# Designing a nanobody against an HTH luxR-type domain

The chemical problem at this site is that oily and charged groups sit side by side. On the target, an HTH luxR-type domain-containing protein, a largely helical surface mixes isoleucines and a leucine with acids, bases and exposed backbone. A binder has to cover the nonpolar parts without burying polar groups that lack a partner.

Target sequence: MNLKDEKILSAWEEKQSITGVHKITGYNWQQIAKVLSTYGIVANDTHEIILNLYDRGKNAKEISKITGYAETTVHAYLPRVRPAYNENISENAKRIKKYRQNK

Starting nanobody (VHH): DVQLQASGGGSVQAGGSLRLSCVASQNISVLNIMGWYRQVPGSQRERVALIKVEVPLYAGSVEGRFTISRDNAKNSIYLQMNNLKPEDSAVYYCRADVGRDYWGQGTQVTVSS

Here is the predicted structure of the unmutated complex.
């Protein structure tokens, strides 16, 4: 885990919002969203919508077409590396369940 | 500014159905998130359902029983609530996110056992 990721995750534990993490760390929202997604954190409703489609096997281009989010926005909310399909379903389901419980 | 008017609440026995409507004062793009939330006194408002374009999301407790839909010609969203349970009793609020959140005044749903 690099220093940027550590700073973002620490700030997330305290602030629980992308805006709050931005204020503490100075990283832009795209950098923050990417790190949160990579470490299994669902940050907001947009993130959950995108991950639901990603979990069903949609790629960023398809998600953009389906949802109307810009492809760059979709990419920001996706993890750096896609897990194996069965792993992805399990991990995304855990992320969504945790987000719903804490909402 | 957007005004949202929620309606369709009422009293119903467990197992019954209700359909909520939310009318916006102006056209809202399908690209904007709209949805339904509910609140019981003394609790935080909780998300029930959202819709973006044609993609719905549901709370786990209502999935399979509730359906969110949208009619752009009428500037409206709906919540079809089937197989209602006493724990579904709450004030239901509609929401529109158009760069900021707008909320309706709410409509009461009461489900008796």
């Amino acid at each position: 885990m690099n220093l940027k990721d550590e700073k973002i995750l620490s700030a997330w534990e305290e602030k629980q919002s992308i805006t709050g993490v931005h204020k503490i760390t100075g990283y832009n929202w795209q950098q923050i969203a990417k790190v949160l997604s990579t470490y299994g954190i669902v940050a907001n409703d947009t993130h959950e919508i995108i991950l639901n489609l990603y979990d069903r096997g949609k790629n960023a281009k398809e998600i953009s077409k389906i949802t109307g989010y810009a492809e760059t926005t979709v990419h920001a909310y996706l993890p750096r590396v896609r897990p194996a399909y069965n792993e992805n379903i399990s991990e995304n389901a855990k992320r969504i369940k945790k987000y719903r419980q804490n909402k | 500014d957007v005004q949202l008017q929620a309606s369709g609440g009422g009293s119903v026995q467990a197992g019954g159905s209700l359909r909520l409507s939310c009318v916006a004062s102006q056209n809202i793009s399908v690209l904007n998130i709209m949805g339904w939330y509910r609140q019981v006194p003394g609790s935080q408002r909780e998300r029930v359902a959202l819709i973006k374009v044609e993609v719905p999301l549901y709370a786990g407790s209502v999935e399979g029983r509730f359906t969110i839909s949208r009619d752009n010609a009428k500037n409206s969203i709906y919540l079809q609530m089937n197989n209602l349970k006493p724990e579904d009793s709450a004030v239901y609020y509609c929401r529109a996110d158009v760069g900021r959140d707008y909320w309706g005044q709410g409509t009461q749903v009461t489900v008796s056992s």

All the structures and binding effects here are computed, and none has been measured. Numbering runs sequentially along each chain, without an antibody numbering scheme.

At the start, the binder's R47 and R95 form salt bridges with target D45, and R47 also pairs with target E48. CDR1 and CDR2 cover target I49 and the stretch from T67 to Y69. Each candidate is made from the best design so far and compared with it.

## CDR2 facing target I49, T67 and Y69

The first substitution, K52S in CDR2, is predicted to be damaging. The binder's lysine lies against target I49, T67 and Y69, whereas the serine variant cannot be placed on the target with confidence. Losing the lysine's long carbon chain plausibly leaves too little contact in this setting.

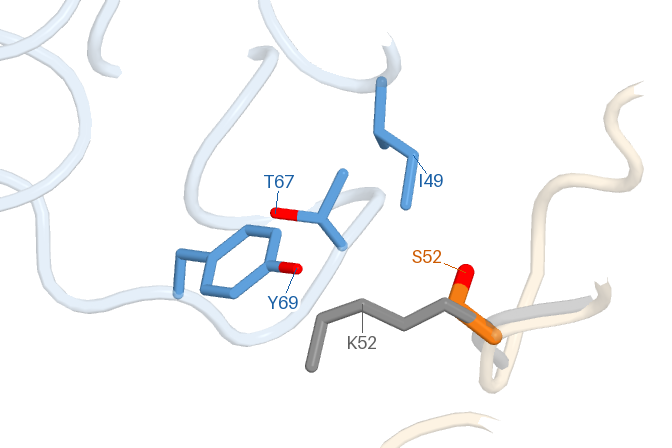
K52S laid onto the earlier design's pose near target I49, T67 and Y69, with the old side chain gray, the new one orange and target residues blue. Here and below, any dashes link polar atoms that lie close in one sampled model; the text goes by what most predictions agree on, which may be fewer bonds.

K52F is predicted to be severely damaging. No reliable binding mode replaces the lysine's contacts, so adding nonpolar bulk is not enough. A rigid ring may fit poorly where a flexible chain can bend.

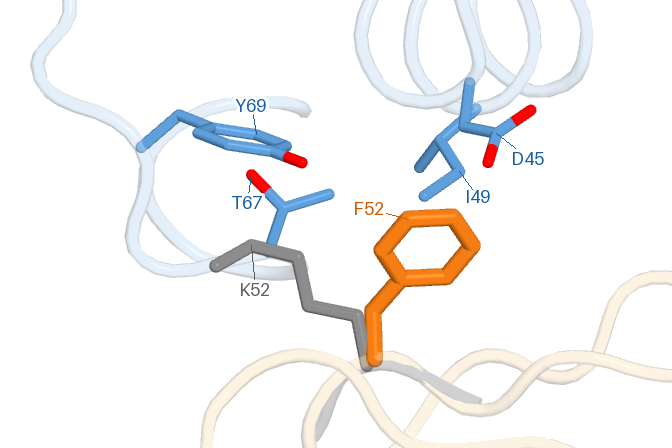
K52F laid onto the earlier pose, with target D45, I49, T67 and Y69.

The pair K52R+V55N is predicted to be tolerated, with essentially no change. Arginine keeps contact with target T67 and Y69 and hydrogen bonds to Y69 and the T67 backbone, but gives up I49. Binder V55 only grazes target I49 and I66, while asparagine rests against I66. Gains and losses may cancel, and the starting design stays.

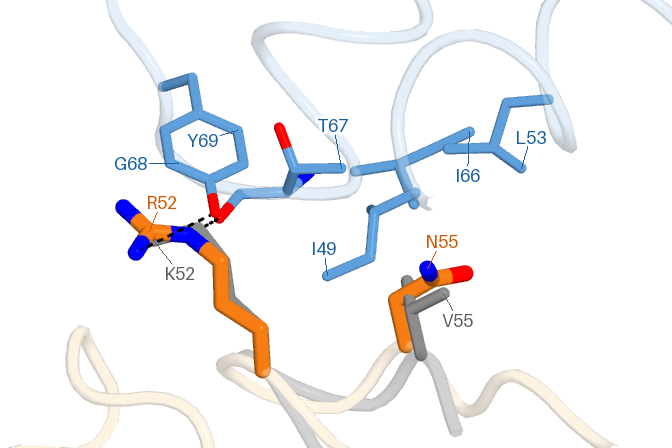
K52R+V55N with target I49, L53, I66, T67, G68 and Y69.

## Around target D45 and the CDR1 edge

In CDR1, I33Q is predicted to be very harmful. The binder's isoleucine touches target I49, and with glutamine the complex becomes uncertain. A neutral amide may give up that nonpolar contact without earning anything in return.

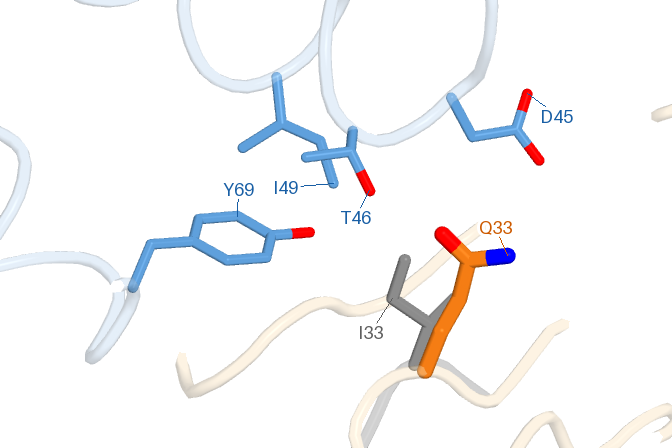
I33Q laid onto the earlier pose, with target D45, T46, I49 and Y69.

L50D, in CDR2, is predicted to do serious damage. The binder's leucine sits against target D45, and the aspartate variant finds no dependable pose. Repulsion between neighboring carboxylates is a likely reason, along with the loss of the leucine's surface.

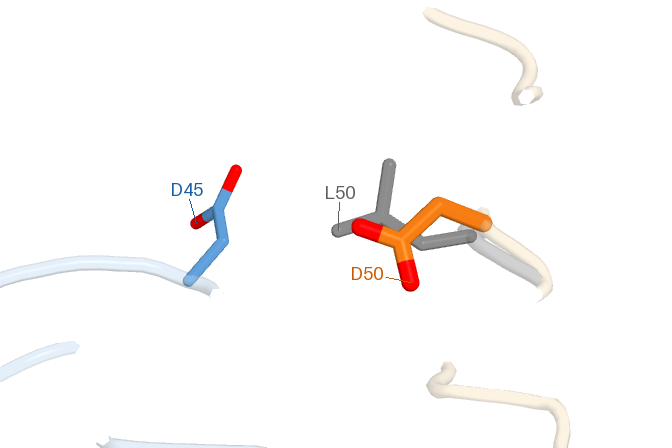
L50D laid onto the earlier pose, beside target D45.

Together, L31Q+I33K are predicted to be highly advantageous. Binder L31 touches target G68, whereas Q31 lies against T67 and hydrogen bonds to the backbone of K65 and I66. An amide suits the end of a helix, where backbone groups often lack partners. Binder K33 keeps the isoleucine's contact with target I49 and brings positive charge toward the acidic patch.

The pose also shifts. Binder V53 moves from target T67 to I66, binder E54 gains contact with target L53 and a salt bridge to R56, and binder R95 loses its bridge to D45. Neither substitution can take the credit alone, and both are carried forward as the best design so far.

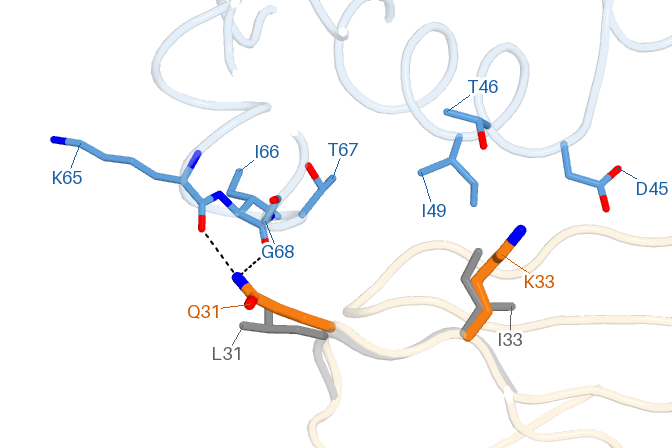
L31Q+I33K, with the old binder laid onto the new pose, near target D45, I49, K65, I66 and T67.

## CDR2 along the target helix

L57N is predicted to be strongly damaging. In the shifted pose, binder L57 lies across target D45, E48 and I49, and asparagine leaves no trustworthy complex. Even acidic residues have carbon stems, which leucine probably covers better than a short amide can.

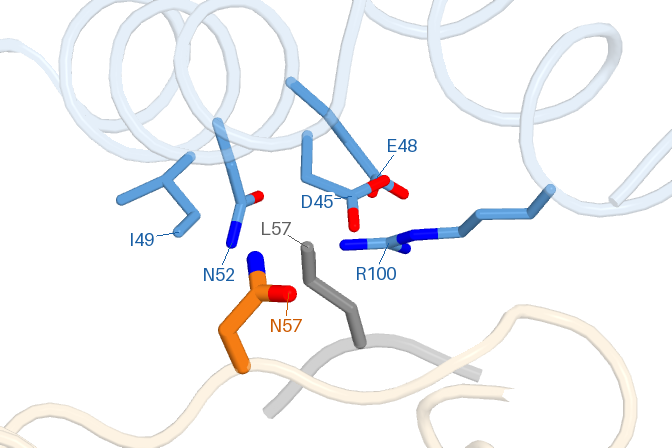
L57N with target D45, E48, I49, N52 and R100.

Combining E54M+V55I is also predicted to be very harmful. Binder E54 touches target L53 and pairs with R56, while binder V55 now nestles among target I49, N52 and L53. The variant has no convincing pose. Methionine removes a charge and isoleucine may crowd a snug site, but their effects cannot be separated.

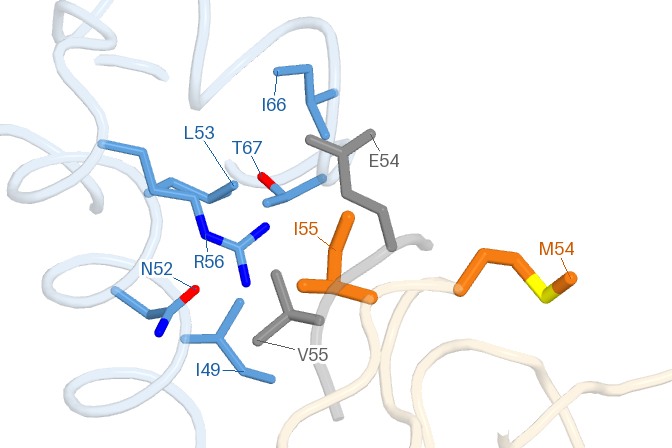
E54M+V55I with target I49, N52, L53, R56, I66 and T67.

## The CDR1 side chains

For Q31F, the prediction is heavy damage. The binder's glutamine touches target T67 and bonds to the backbone of K65 and I66, while phenylalanine gives no settled complex. A ring cannot make those hydrogen bonds, which suggests that they matter in this pose.

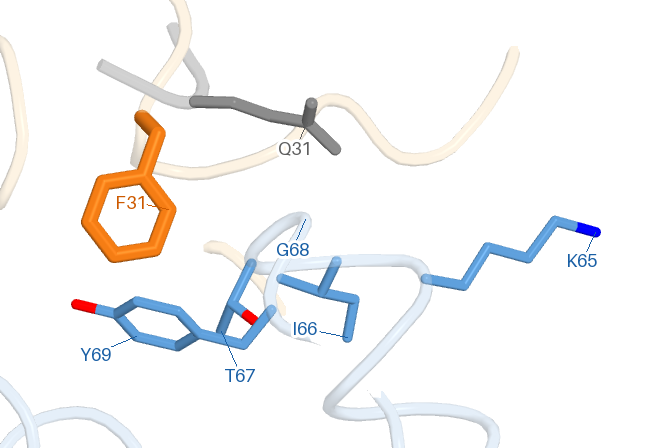
Q31F with target K65, I66, T67, G68 and Y69.

K33T is predicted to be harmful. The binder's lysine reaches target I49, but threonine makes no consistent contact with the target. It is probably too short, and it also removes a positive charge near the acidic patch.

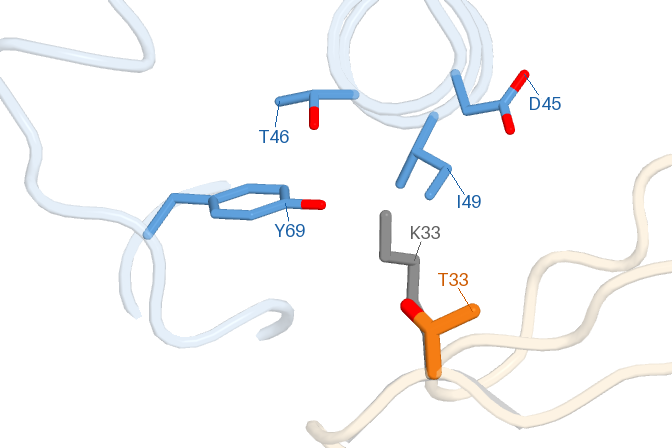
K33T with target D45, T46, I49 and Y69.

## CDR2 on either side of target I49

L57Q is predicted to be severely harmful. The leucine's contacts with target D45, E48 and I49 give way to an unresolved binding mode. Glutamine is longer than asparagine and fares similarly, so polarity or shape seems a better explanation than reach.

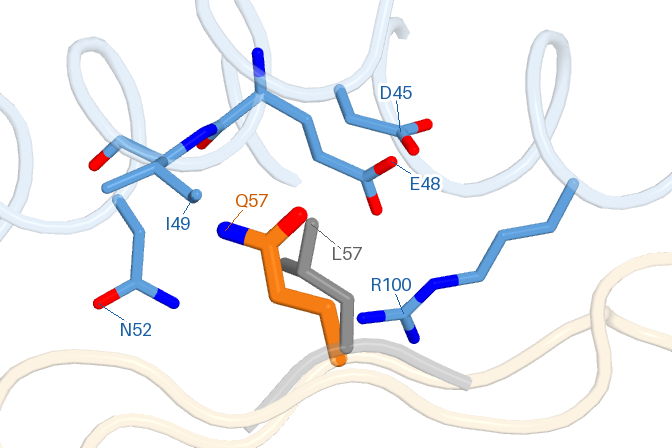
L57Q laid onto the earlier pose, with target D45, E48, I49, N52 and R100.

The charge reversal K52E is predicted to be highly damaging. Binder K52 still lies against target I49, T67 and Y69, and now hydrogen bonds to the T67 backbone. With glutamate the pose is in doubt. A carboxylate cannot donate that bond and may be repelled by nearby target D45.

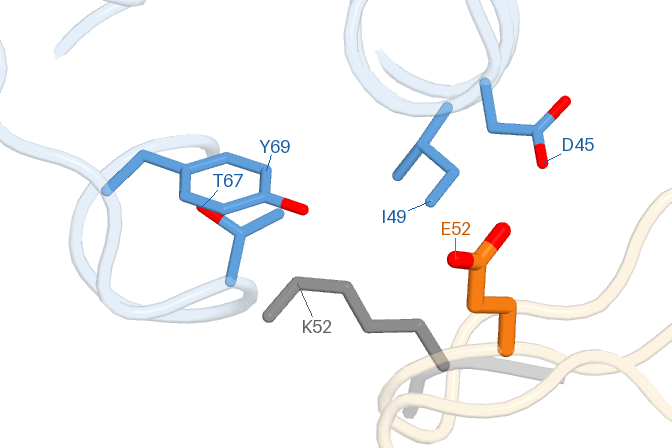
K52E with target D45, I49, T67 and Y69.

K52S, now made alongside Q31 and K33, is predicted to be helpful. Of the lysine's contacts, serine keeps only target I49. However, binder K33 gains contact with target D45 and a hydrogen bond to T46, and binder V53 regains T67. Binder Q31 loses its bond to target K65, and binder E54 loses both L53 and the salt bridge to R56.

This same substitution is predicted to harm the starting design, so context matters. One reading is that, once K33 is present, a small neutral neighbor gives it room and relieves repulsion between the lysines. S52 joins the best design so far.

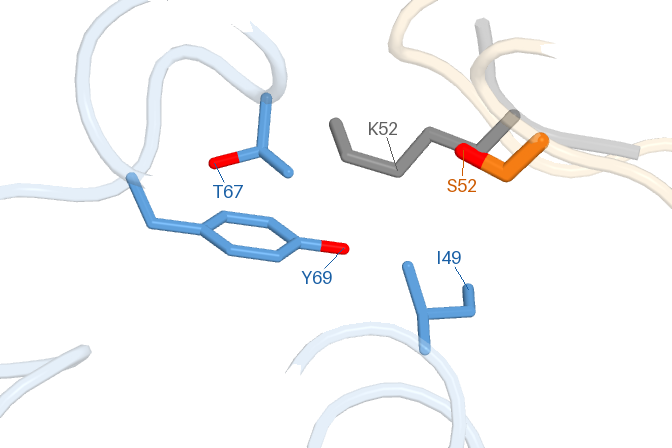
K52S with target I49, T67 and Y69.

## CDR3 and the rim of the interface

D97S, in CDR3, is predicted to be very damaging. Binder D97 has no lasting contact with the target, yet the serine variant cannot be docked reliably. The contacts do not explain this result, although the aspartate might support the binder's own loop structure.

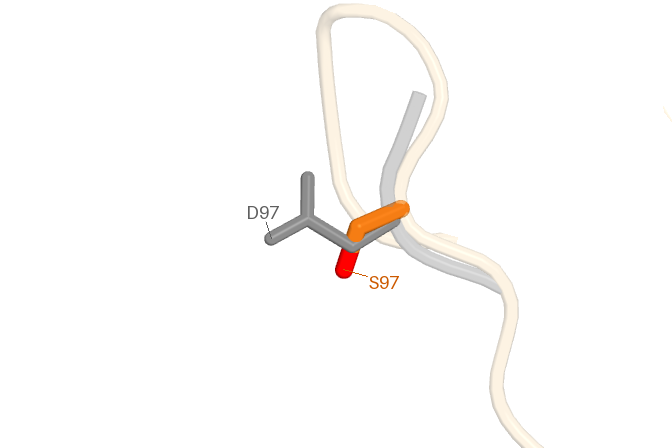
D97S laid onto the earlier pose, with no target residue close enough to be drawn.

## Side-chain fit across CDR1 and CDR2

A large harmful effect is predicted for L50Q+V53L. Binder L50 touches target D45 and binder V53 touches I66 and T67, but the variant has no well-defined pose. Glutamine may cover the surface poorly, or the larger leucine may crowd the helix end. Either could be responsible.

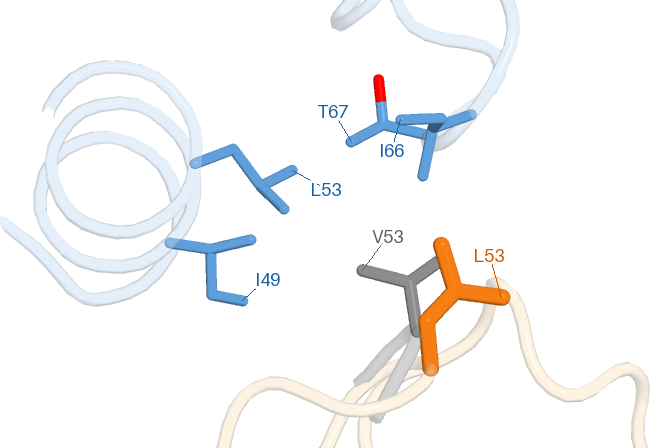
V53L laid onto the earlier pose, with target I49, L53, I66 and T67.

K33N+L57M is predicted to be strongly damaging. Binder K33 touches target D45 and I49 and hydrogen bonds to T46, while binder L57 rests on E48. No credible complex emerges after the change. Asparagine lacks the lysine's reach and charge, which fits the threonine result, but methionine may contribute too.

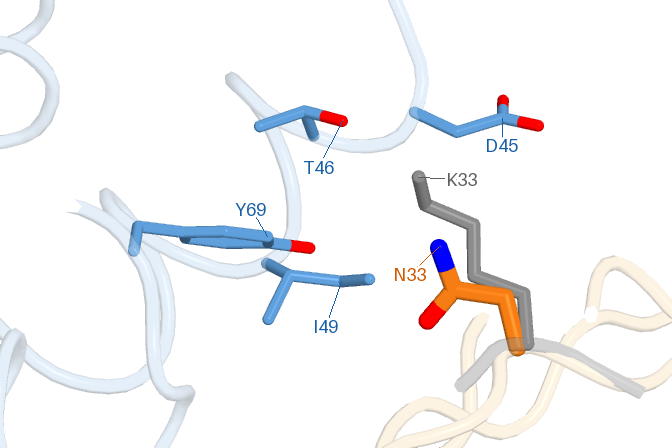
K33N laid onto the earlier pose, with target D45, T46, I49 and Y69.

Shortening side chains with Q31N+V53A is predicted to be very harmful. Binder N31 still touches target T67, but its hydrogen bond goes to the backbone of T67 instead of I66. Binder A53 keeps the valine's partners, I66 and T67, and binder L57 gains target N52. Such similar contacts hardly explain so large a loss, though the smaller side chains may fit more loosely.

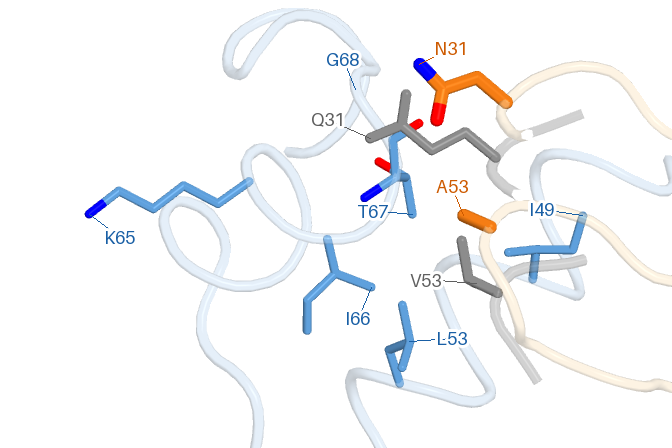
Q31N+V53A with target I49, L53, K65, I66, T67 and G68.

P56M, in CDR2, is predicted to be advantageous. Proline and methionine both only brush target R56, so the benefit looks indirect. Binder E54 regains contact with target L53 and forms a hydrogen bond to R56 through its own backbone, while binder V53 loses T67. Removing proline's ring constraint may let the loop settle against the helix. M56 is carried forward.

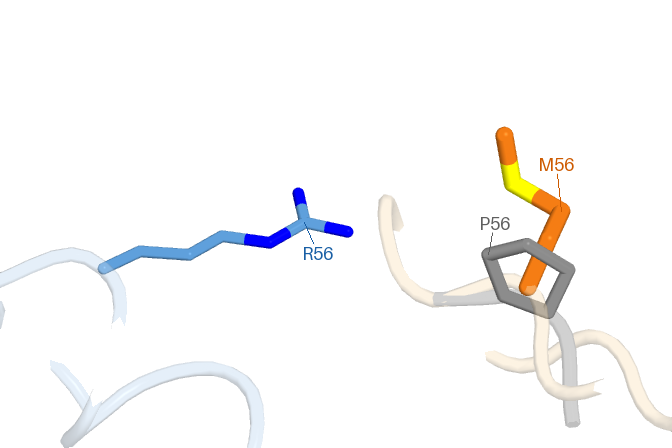
P56M beside target R56.

## What this target wants from a binder

The best design overall carries L31Q+I33K+K52S+P56M. It is predicted to bind far better than the starting nanobody, and its interface is modelled with confidence.

Final sequence: DVQLQASGGGSVQAGGSLRLSCVASQNISVQNKMGWYRQVPGSQRERVALISVEVMLYAGSVEGRFTISRDNAKNSIYLQMNNLKPEDSAVYYCRADVGRDYWGQGTQVTVSS

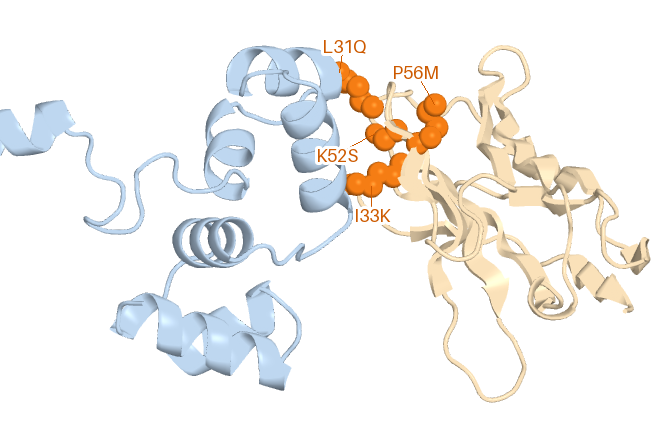
The whole final complex, with the target pale blue, the binder pale orange and the side chains that differ from the start as orange spheres.

At the acidic patch, the predictions favor long, positively charged side chains. Binder R47 pairs with target D45 and E48, and binder R95 again pairs with D45, although neither arginine is varied here. Binder K33 spans target D45, T46 and I49 and hydrogen bonds to T46. At the helix end, glutamine is favored at binder position 31, where it reaches the backbone of target I66.

Across the helical face, the predictions favor keeping the binder's aliphatic side chains: L50 against target D45, V53 against I66, V55 among I49, N52 and L53, and L57 against E48 and N52. The evidence for the valines comes only from paired substitutions, and V55N is tolerated with K52R in the starting design. Binder position 52 depends on its neighbors, with lysine preferred over serine at the start and serine preferred once Q31 and K33 are present. Methionine is favored over proline at binder position 56, perhaps because it lets E54 settle against target L53 and R56.

The predictions argue against acids at binder positions 50 and 52, phenylalanine at 31 and 52, neutral polar residues at 33, and amides at 57. They also favor keeping binder D97, even though it makes no steady contact with the target.